Fitting a small helical binder to a Vibrio protein

A binder at this site must cover oily leucine, isoleucine and methionine side chains while accommodating the serines and asparagines beside them. Burying oily surface is generally favorable, but burying a polar group without a partner carries a cost. The target is an oxidative stress defense protein from Vibrio, possibly just one domain of it. All structures and binding changes here are computed, not measured.

Target sequence: MNVKKSCLALLISMSAVSTAFADNSNYDFPHFITSGEGVVHAVPDQAEITMTAKYIAKTPEQAKIKVDLAVNKFMNDVKDIDETISIESANIRINPIYSYPDKGERVLESYESVRNVLLKTDDLEKLNGIISVGVNSGMNGLSSMVLKVADEDKYRDEARQLAFKSALNKAKTISDNFGFSRYKAYRVEYQSNSPQYQPMNLKANFAMSSEAKSNSYSNSTITFRDTVEVVYQADGTSYLDKKYF

Starting binder, 68 residues: DDLESSEELHDAAMEILKEVLKNAPPGAGIDELQEKFEEAFKEKFPDYDDSQIDLLFYFLMFLLQAKQ

Predicted structure:
Amino acid sequence: MNVKKSCLALLISMSAVSTAFADNSNYDFPHFITSGEGVVHAVPDQAEITMTAKYIAKTPEQAKIKVDLAVNKFMNDVKDIDETISIESANIRINPIYSYPDKGERVLESYESVRNVLLKTDDLEKLNGIISVGVNSGMNGLSSMVLKVADEDKYRDEARQLAFKSALNKAKTISDNFGFSRYKAYRVEYQSNSPQYQPMNLKANFAMSSEAKSNSYSNSTITFRDTVEVVYQADGTSYLDKKYF
Amino acid sequence: DDLESSEELHDAAMEILKEVLKNAPPGAGIDELQEKFEEAFKEKFPDYDDSQIDLLFYFLMFLLQAKQ
Repeated sequence: MNVKKSCLALLISMSAVSTAFADNSNYDFPHFITSGEGVVHAVPDQAEITMTAKYIAKTPEQAKIKVDLAVNKFMNDVKDIDETISIESANIRINPIYSYPDKGERVLESYESVRNVLLKTDDLEKLNGIISVGVNSGMNGLSSMVLKVADEDKYRDEARQLAFKSALNKAKTISDNFGFSRYKAYRVEYQSNSPQYQPMNLKANFAMSSEAKSNSYSNSTITFRDTVEVVYQADGTSYLDKKYF
Repeated sequence: DDLESSEELHDAAMEILKEVLKNAPPGAGIDELQEKFEEAFKEKFPDYDDSQIDLLFYFLMFLLQAKQ
């Protein structure tokens, strides 16, 4: 058994973040309301990477040429790594650069050309070669890197089942502790959630410096979270077995 | 012309990064690690500019996180 998977399962049972709100419906019968939460952490198996070529030159045409050479070489050389890597370039952006040699009066100094390249791969082992090809092709920026999972439905279904089980377990606990003899689901409110894919941000994430020293970094997992709210109709009223005074 | 293949650059840079991480003082932030990586990388490969080295550093740090 993988120790990381065991730790992941434990974290799943302890996490509960919900935006669900109890409806203030008027129920004219004994009842209680629970919310169930399910969390699944999936190991990524896909990546989307945005790399950048940015160059400065005295004319827009010169700046464009430098960027286009880098991007074209990168796109061609990445295909040599793996023909199946999806790679697309964005339109070029060219911006003027000014200087202020006379303290308050700007002068057009040069032009900056920028072009982004988006890569998509389903083989994370290929990432090793992509950076080397990028640097050697003249790419010089990394705008984002997003890790994903291919089979979102699998993890969404698992989180949903955990949320339903959580609600059922809470209902039993409430019933046992408050002495209800019977209960049944009267109303179920459920909205399915999609995962929130976040670009990796080393500056924000690196506040946990102990991971950097371990040389055994844990991957960011993709969190699938689901919630359900259930109104249970309850029967029986006495839950006190002892006197409190 | 300092490295002739993608695998040679990647392997050399990753070795440098791992050594920087291994020797980092407790509580070192990302900016300090980046500076040490740049220093070590330039010592071995002086022909790369700062933008290329920074790209390499951040991408390799992400790779370490992704390859668990």

Each candidate makes replacements in the parent sequence, the best binder so far, and is compared with it.

Problem. Binder Leu55 and Phe62, in helix 3, both touch target Leu142, and they reach target Met51 and Met145 respectively. True or false: the Leu55Glu, Phe62Arg candidate and the parent sequence bind about equally?

Solution. False; predicted binding is far worse, and no reliable pose emerges. Charges on this oily surface are probably costly, though neither replacement is tested alone.

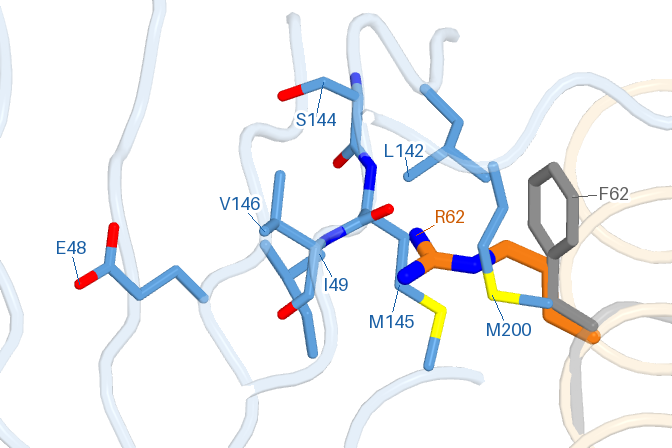
Phe62Arg laid onto the parent pose near target Leu142, Met145 and Met200, with the old side chain gray, the new one orange and target residues blue. Each close-up shows one of several predicted models, with close polar atoms joined by dashes; the text counts only contacts that most of the models share.

Problem. Binder Phe59, in helix 3, lies against target Ile49, Leu127, Ile130, Ile131 and Leu142. Does Phe59Leu compromise binding?

Solution. No, it strengthens predicted binding. Leucine gives up target Leu127 and Ile130 but reaches Met51 and Met145, so its shape may suit this oily patch better. Binder Asp2 also gains a salt bridge with target Lys73. This candidate becomes the parent sequence.

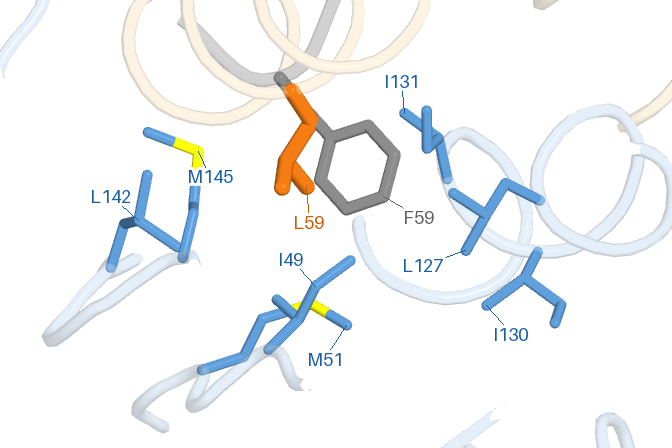
Phe59Leu among target Ile49, Met51, Ile131, Leu142 and Met145.

Problem. Binder Ala66, near the end of helix 3, rests on target Leu147. If we introduce Ala66Gln, should we expect improvement?

Solution. No, expect a large decline. The binder shifts, and glutamine only grazes target Asn219. The longer, polar side chain may not fit this parent's pose.

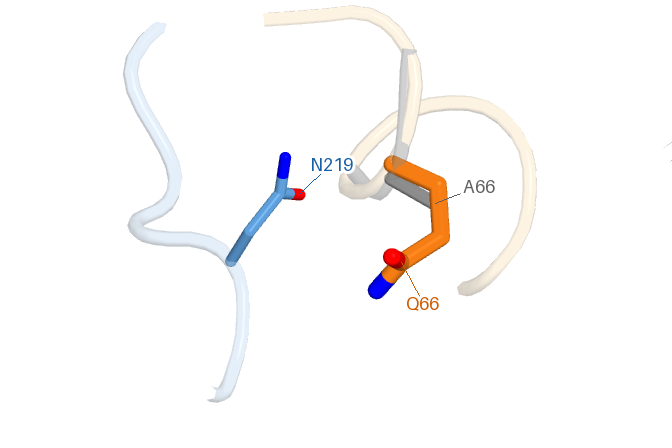
Ala66Gln near target Asn219, with the old binder laid onto the new pose.

Problem. Binder Leu60, in helix 3, contacts target Ile131. Does Leu60Val make the binder stick better?

Solution. No, predicted binding is far worse. Valine hardly reaches target Ile131, and the binder's Asp2 salt bridge disappears. Shorter reach and valine's weaker preference for helices are plausible causes.

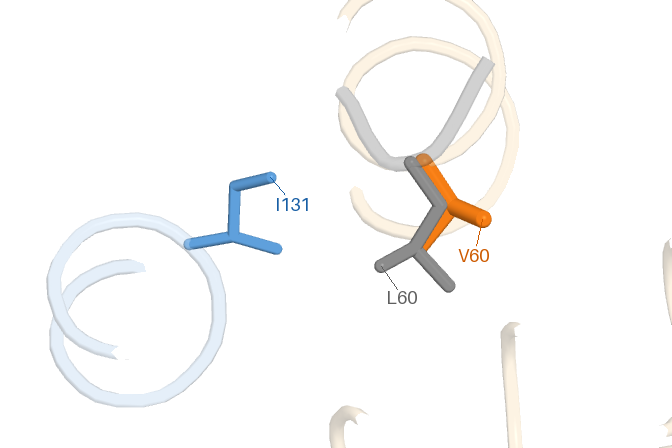
Leu60Val beside target Ile131.

Problem. Binder Ser6, in helix 1, touches target Ser132 and Val133 and hydrogen-bonds to Asn136. After Ser6Ala, does binding go down?

Solution. No, it stays level in the prediction. Alanine loses the hydrogen bond but keeps the packing, which apparently suffices here. The parent sequence is retained.

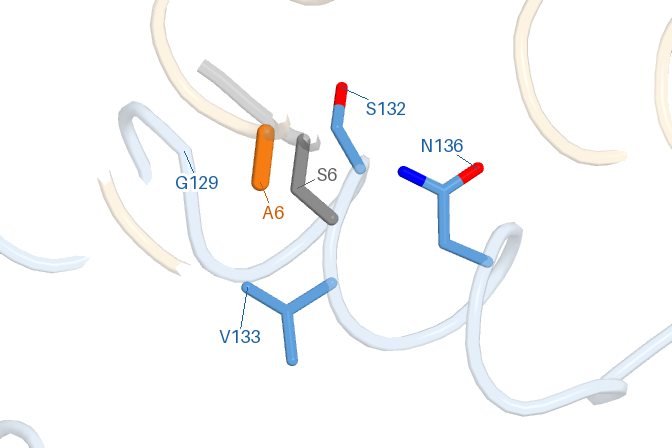
Ser6Ala beside target Ser132, Val133 and Asn136.

Problem. Binder Leu59 sits in the patch around target Ile131, while binder Leu64, further along helix 3, touches target Tyr217. True or false: Leu59Val with Leu64His leaves binding about equal?

Solution. False; the candidate is predicted to bind better. Valine keeps only target Ile131 and Leu142, and histidine has no lasting contact. Binder Leu55 gains target Met51, but the contacts do not clearly explain the improvement. Both replacements are carried forward.

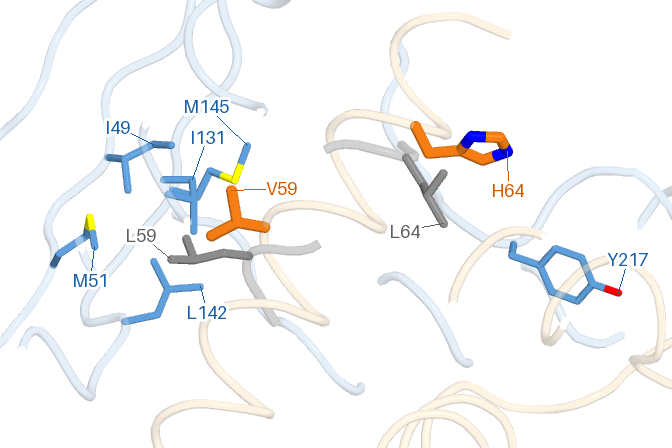
Leu59Val and Leu64His with target Ile131, Leu142 and Tyr217.

Problem. Binder Leu63, in helix 3, contacts target Leu124, Leu127, Asn128 and Met145, while binder Ala66 now only brushes target Leu147 and its surroundings. Does Leu63Phe with Ala66Gln compromise binding?

Solution. Yes, severely, according to the prediction. The pose moves, phenylalanine keeps only target Leu127 and Asn128, and glutamine finds no stable partner. Added bulk at either position could be responsible.

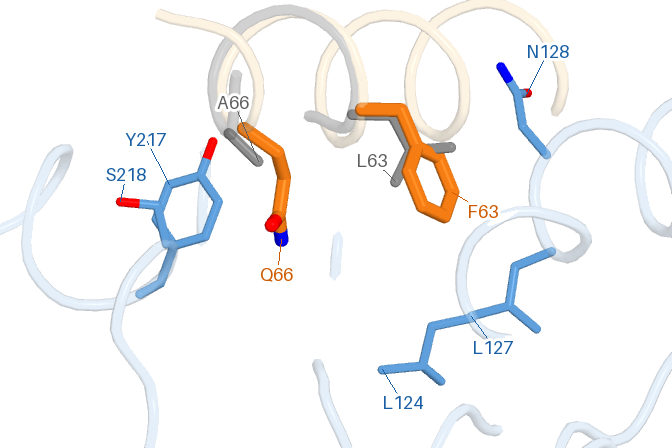
Leu63Phe and Ala66Gln near target Leu127, Asn128 and Tyr217, with the old binder laid onto the new pose.

Problem. In the current parent sequence, Ser6 touches target Val133 and hydrogen-bonds to Asn136. Should we expect Ser6Ala to improve this binder?

Solution. No, expect a large decline. Alanine lies against target Ser132 and Val133, and binder His10 loses a hydrogen bond with target Ser132. The missing hydroxyl cannot be the whole explanation, since its loss is harmless in the earlier parent.

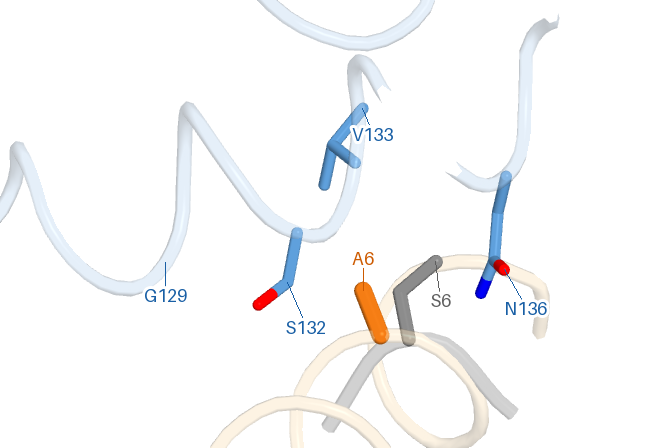
Ser6Ala with target Gly129, Ser132, Val133 and Asn136.

Problem. Binder Val59 contacts target Ile131 and Leu142, and binder Ala66 sits loosely near target Leu147. Does Val59Met with Ala66Ile make the binder stick better?

Solution. No, predicted binding is worse. Methionine holds only target Ile131, while isoleucine meets target Tyr217. The binder shifts and its His10 exchanges hydrogen bonds, so the new placement may cost more than it gains.

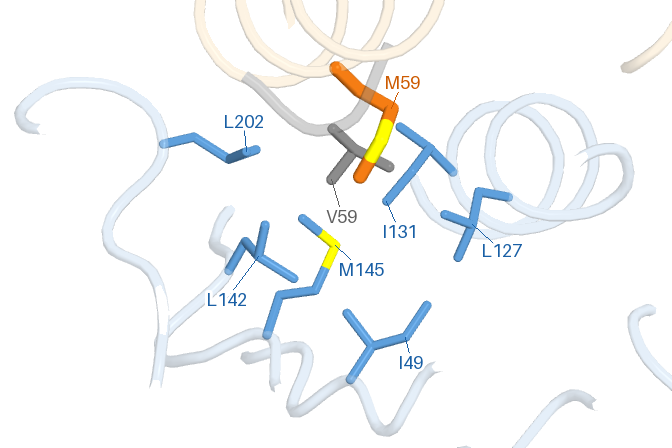
Val59Met among target Leu127, Ile131, Leu142 and Met145.

Problem. In helix 1, binder Ser6 hydrogen-bonds to target Asn136, and binder His10 to target Asn128 and Ser132. After Ser6Ala with His10Phe, does binding go down?

Solution. Yes, predicted binding falls sharply, leaving no dependable pose. Neither new side chain can hydrogen-bond, which may matter, but Ser6Ala alone already harms this parent, so phenylalanine's share is unclear.

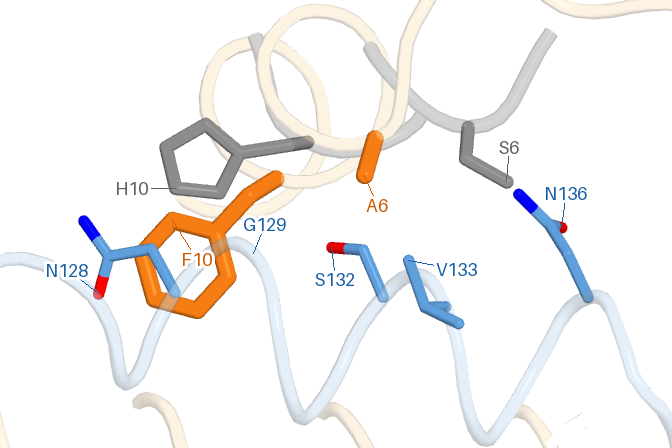
Ser6Ala and His10Phe near target Asn128, Ser132 and Asn136.

Problem. Binder Ser6 meets target Val133 and Asn136, while binder Gly27, in a loop, has no regular target contact. True or false: Ser6Asn with Gly27Gln leaves binding about equal?

Solution. True, as predicted. Asparagine preserves serine's packing and hydrogen bond, so it seems a workable substitute. Glutamine reaches target Ser214, but the pair brings no net benefit and is not kept.

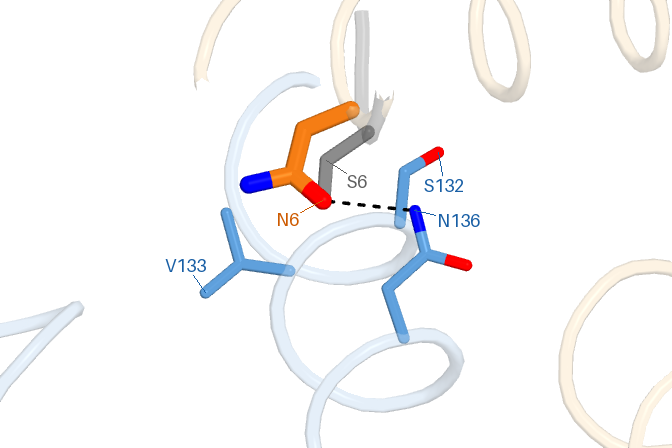
Ser6Asn beside target Ser132, Val133 and Asn136.

Problem. Binder Val59 lies against target Ile131 and Leu142, and binder Ala66 skims target Leu147. Does Val59Trp with Ala66Gln compromise binding?

Solution. No, it strengthens predicted binding. In a shifted pose, tryptophan covers target Leu127, Asn128, Ile131 and Met145 and hydrogen-bonds to Asn128. Glutamine only skirts the loop around target Asn219. An oily ring with a hydrogen-bond donor plausibly suits this mixed surface, though tryptophan is not tested alone. Both replacements are carried forward.

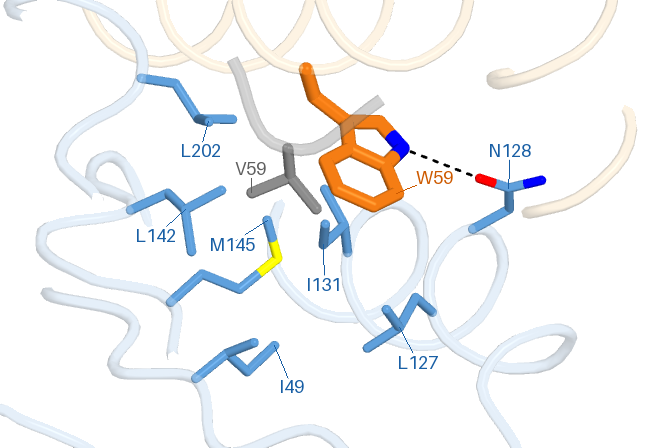
Val59Trp among target Leu127, Asn128, Ile131 and Met145.

Problem. Binder Leu9, in helix 1, rests on target Ser132 and Val135. If we introduce Leu9Met, should we expect improvement?

Solution. No, expect a large decline. Methionine touches the same residues, but binder Gln52 and Leu56 lose their packing against target Val135. Leucine's branched shape may help organize these neighbors.

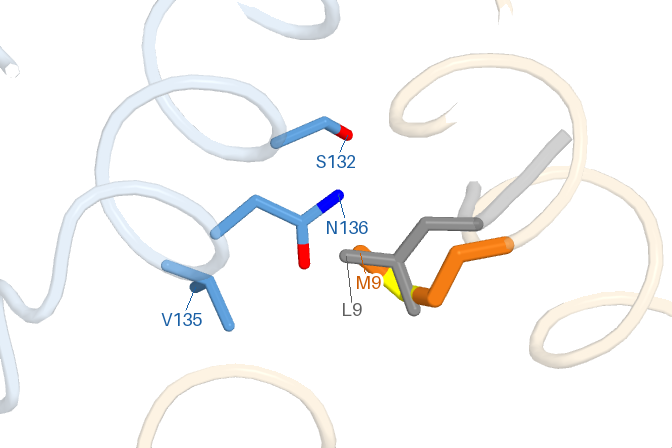
Leu9Met beside target Ser132, Val135 and Asn136.

Problem. Binder Ser6 now touches target Ser132 and Val133, with a backbone hydrogen bond to Ser132, and binder His10 simply rests on target Asn128. Does Ser6Ala with His10Phe make this parent stick better?

Solution. No, predicted binding is worse. Both positions keep their packing, but the backbone bond disappears and binder Leu9 leaves target Ser132. Helix 1 may sit less snugly.

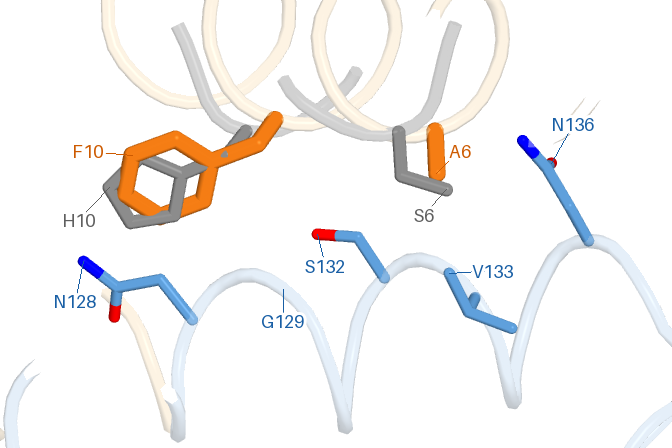
Ser6Ala and His10Phe with target Asn128, Ser132 and Val133.

Problem. Binder Ser6 meets target Ser132 and Val133, while binder Asp49, in the loop before helix 3, grazes target Asn140. After Ser6Ala with Asp49Glu, does binding go down?

Solution. Yes, it goes down in the prediction. Alanine keeps serine's contacts, but glutamate has no steady partner, and binder Gln52 loses its hold on target Met139 and Asn140. The start of helix 3 may be disturbed, though the blame cannot be assigned to either replacement.

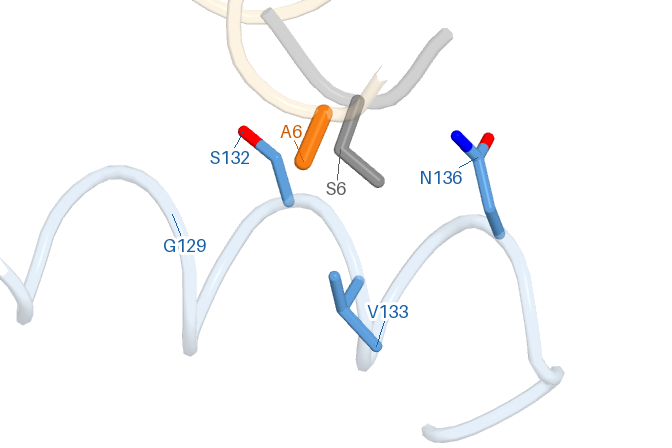
Ser6Ala near target Ser132, Val133 and Asn136.

The best design overall comes from the Val59Trp, Ala66Gln candidate. It differs from the start by Phe59Trp, Leu64His and Ala66Gln and is predicted to bind far better, with a confidently modelled interface.

Final binder: DDLESSEELHDAAMEILKEVLKNAPPGAGIDELQEKFEEAFKEKFPDYDDSQIDLLFYWLMFLHQQKQ

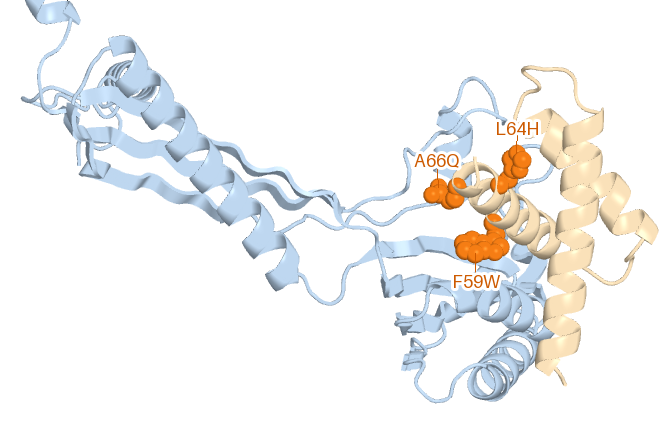
The final complex, with the target pale blue, the binder pale orange and side chains that differ from the start as orange spheres.

The predictions favor an oily face on binder helix 3. Leu55 covers target Met51 and Leu142, Phe62 covers target Met145 and Leu202, and Tyr58 and Met61 meet target Phe206. Binder position 59 suits a hydrophobic side chain, with no simple size rule; the best design uses tryptophan, which also hydrogen-bonds to target Asn128. Around this core, binder Gln52 and Gln65 bond to the target backbone and binder Tyr48 to target Asn136.

The predictions also favor keeping binder Leu9, Leu60 and probably Leu63, with polar side chains at positions 6 and 10. They argue against charging positions 55 and 62 together, and against trusting a replacement to behave alike in every parent: Ser6Ala ranges from neutral to very harmful, and the larger Gln66 appears in an improved candidate only alongside Trp59.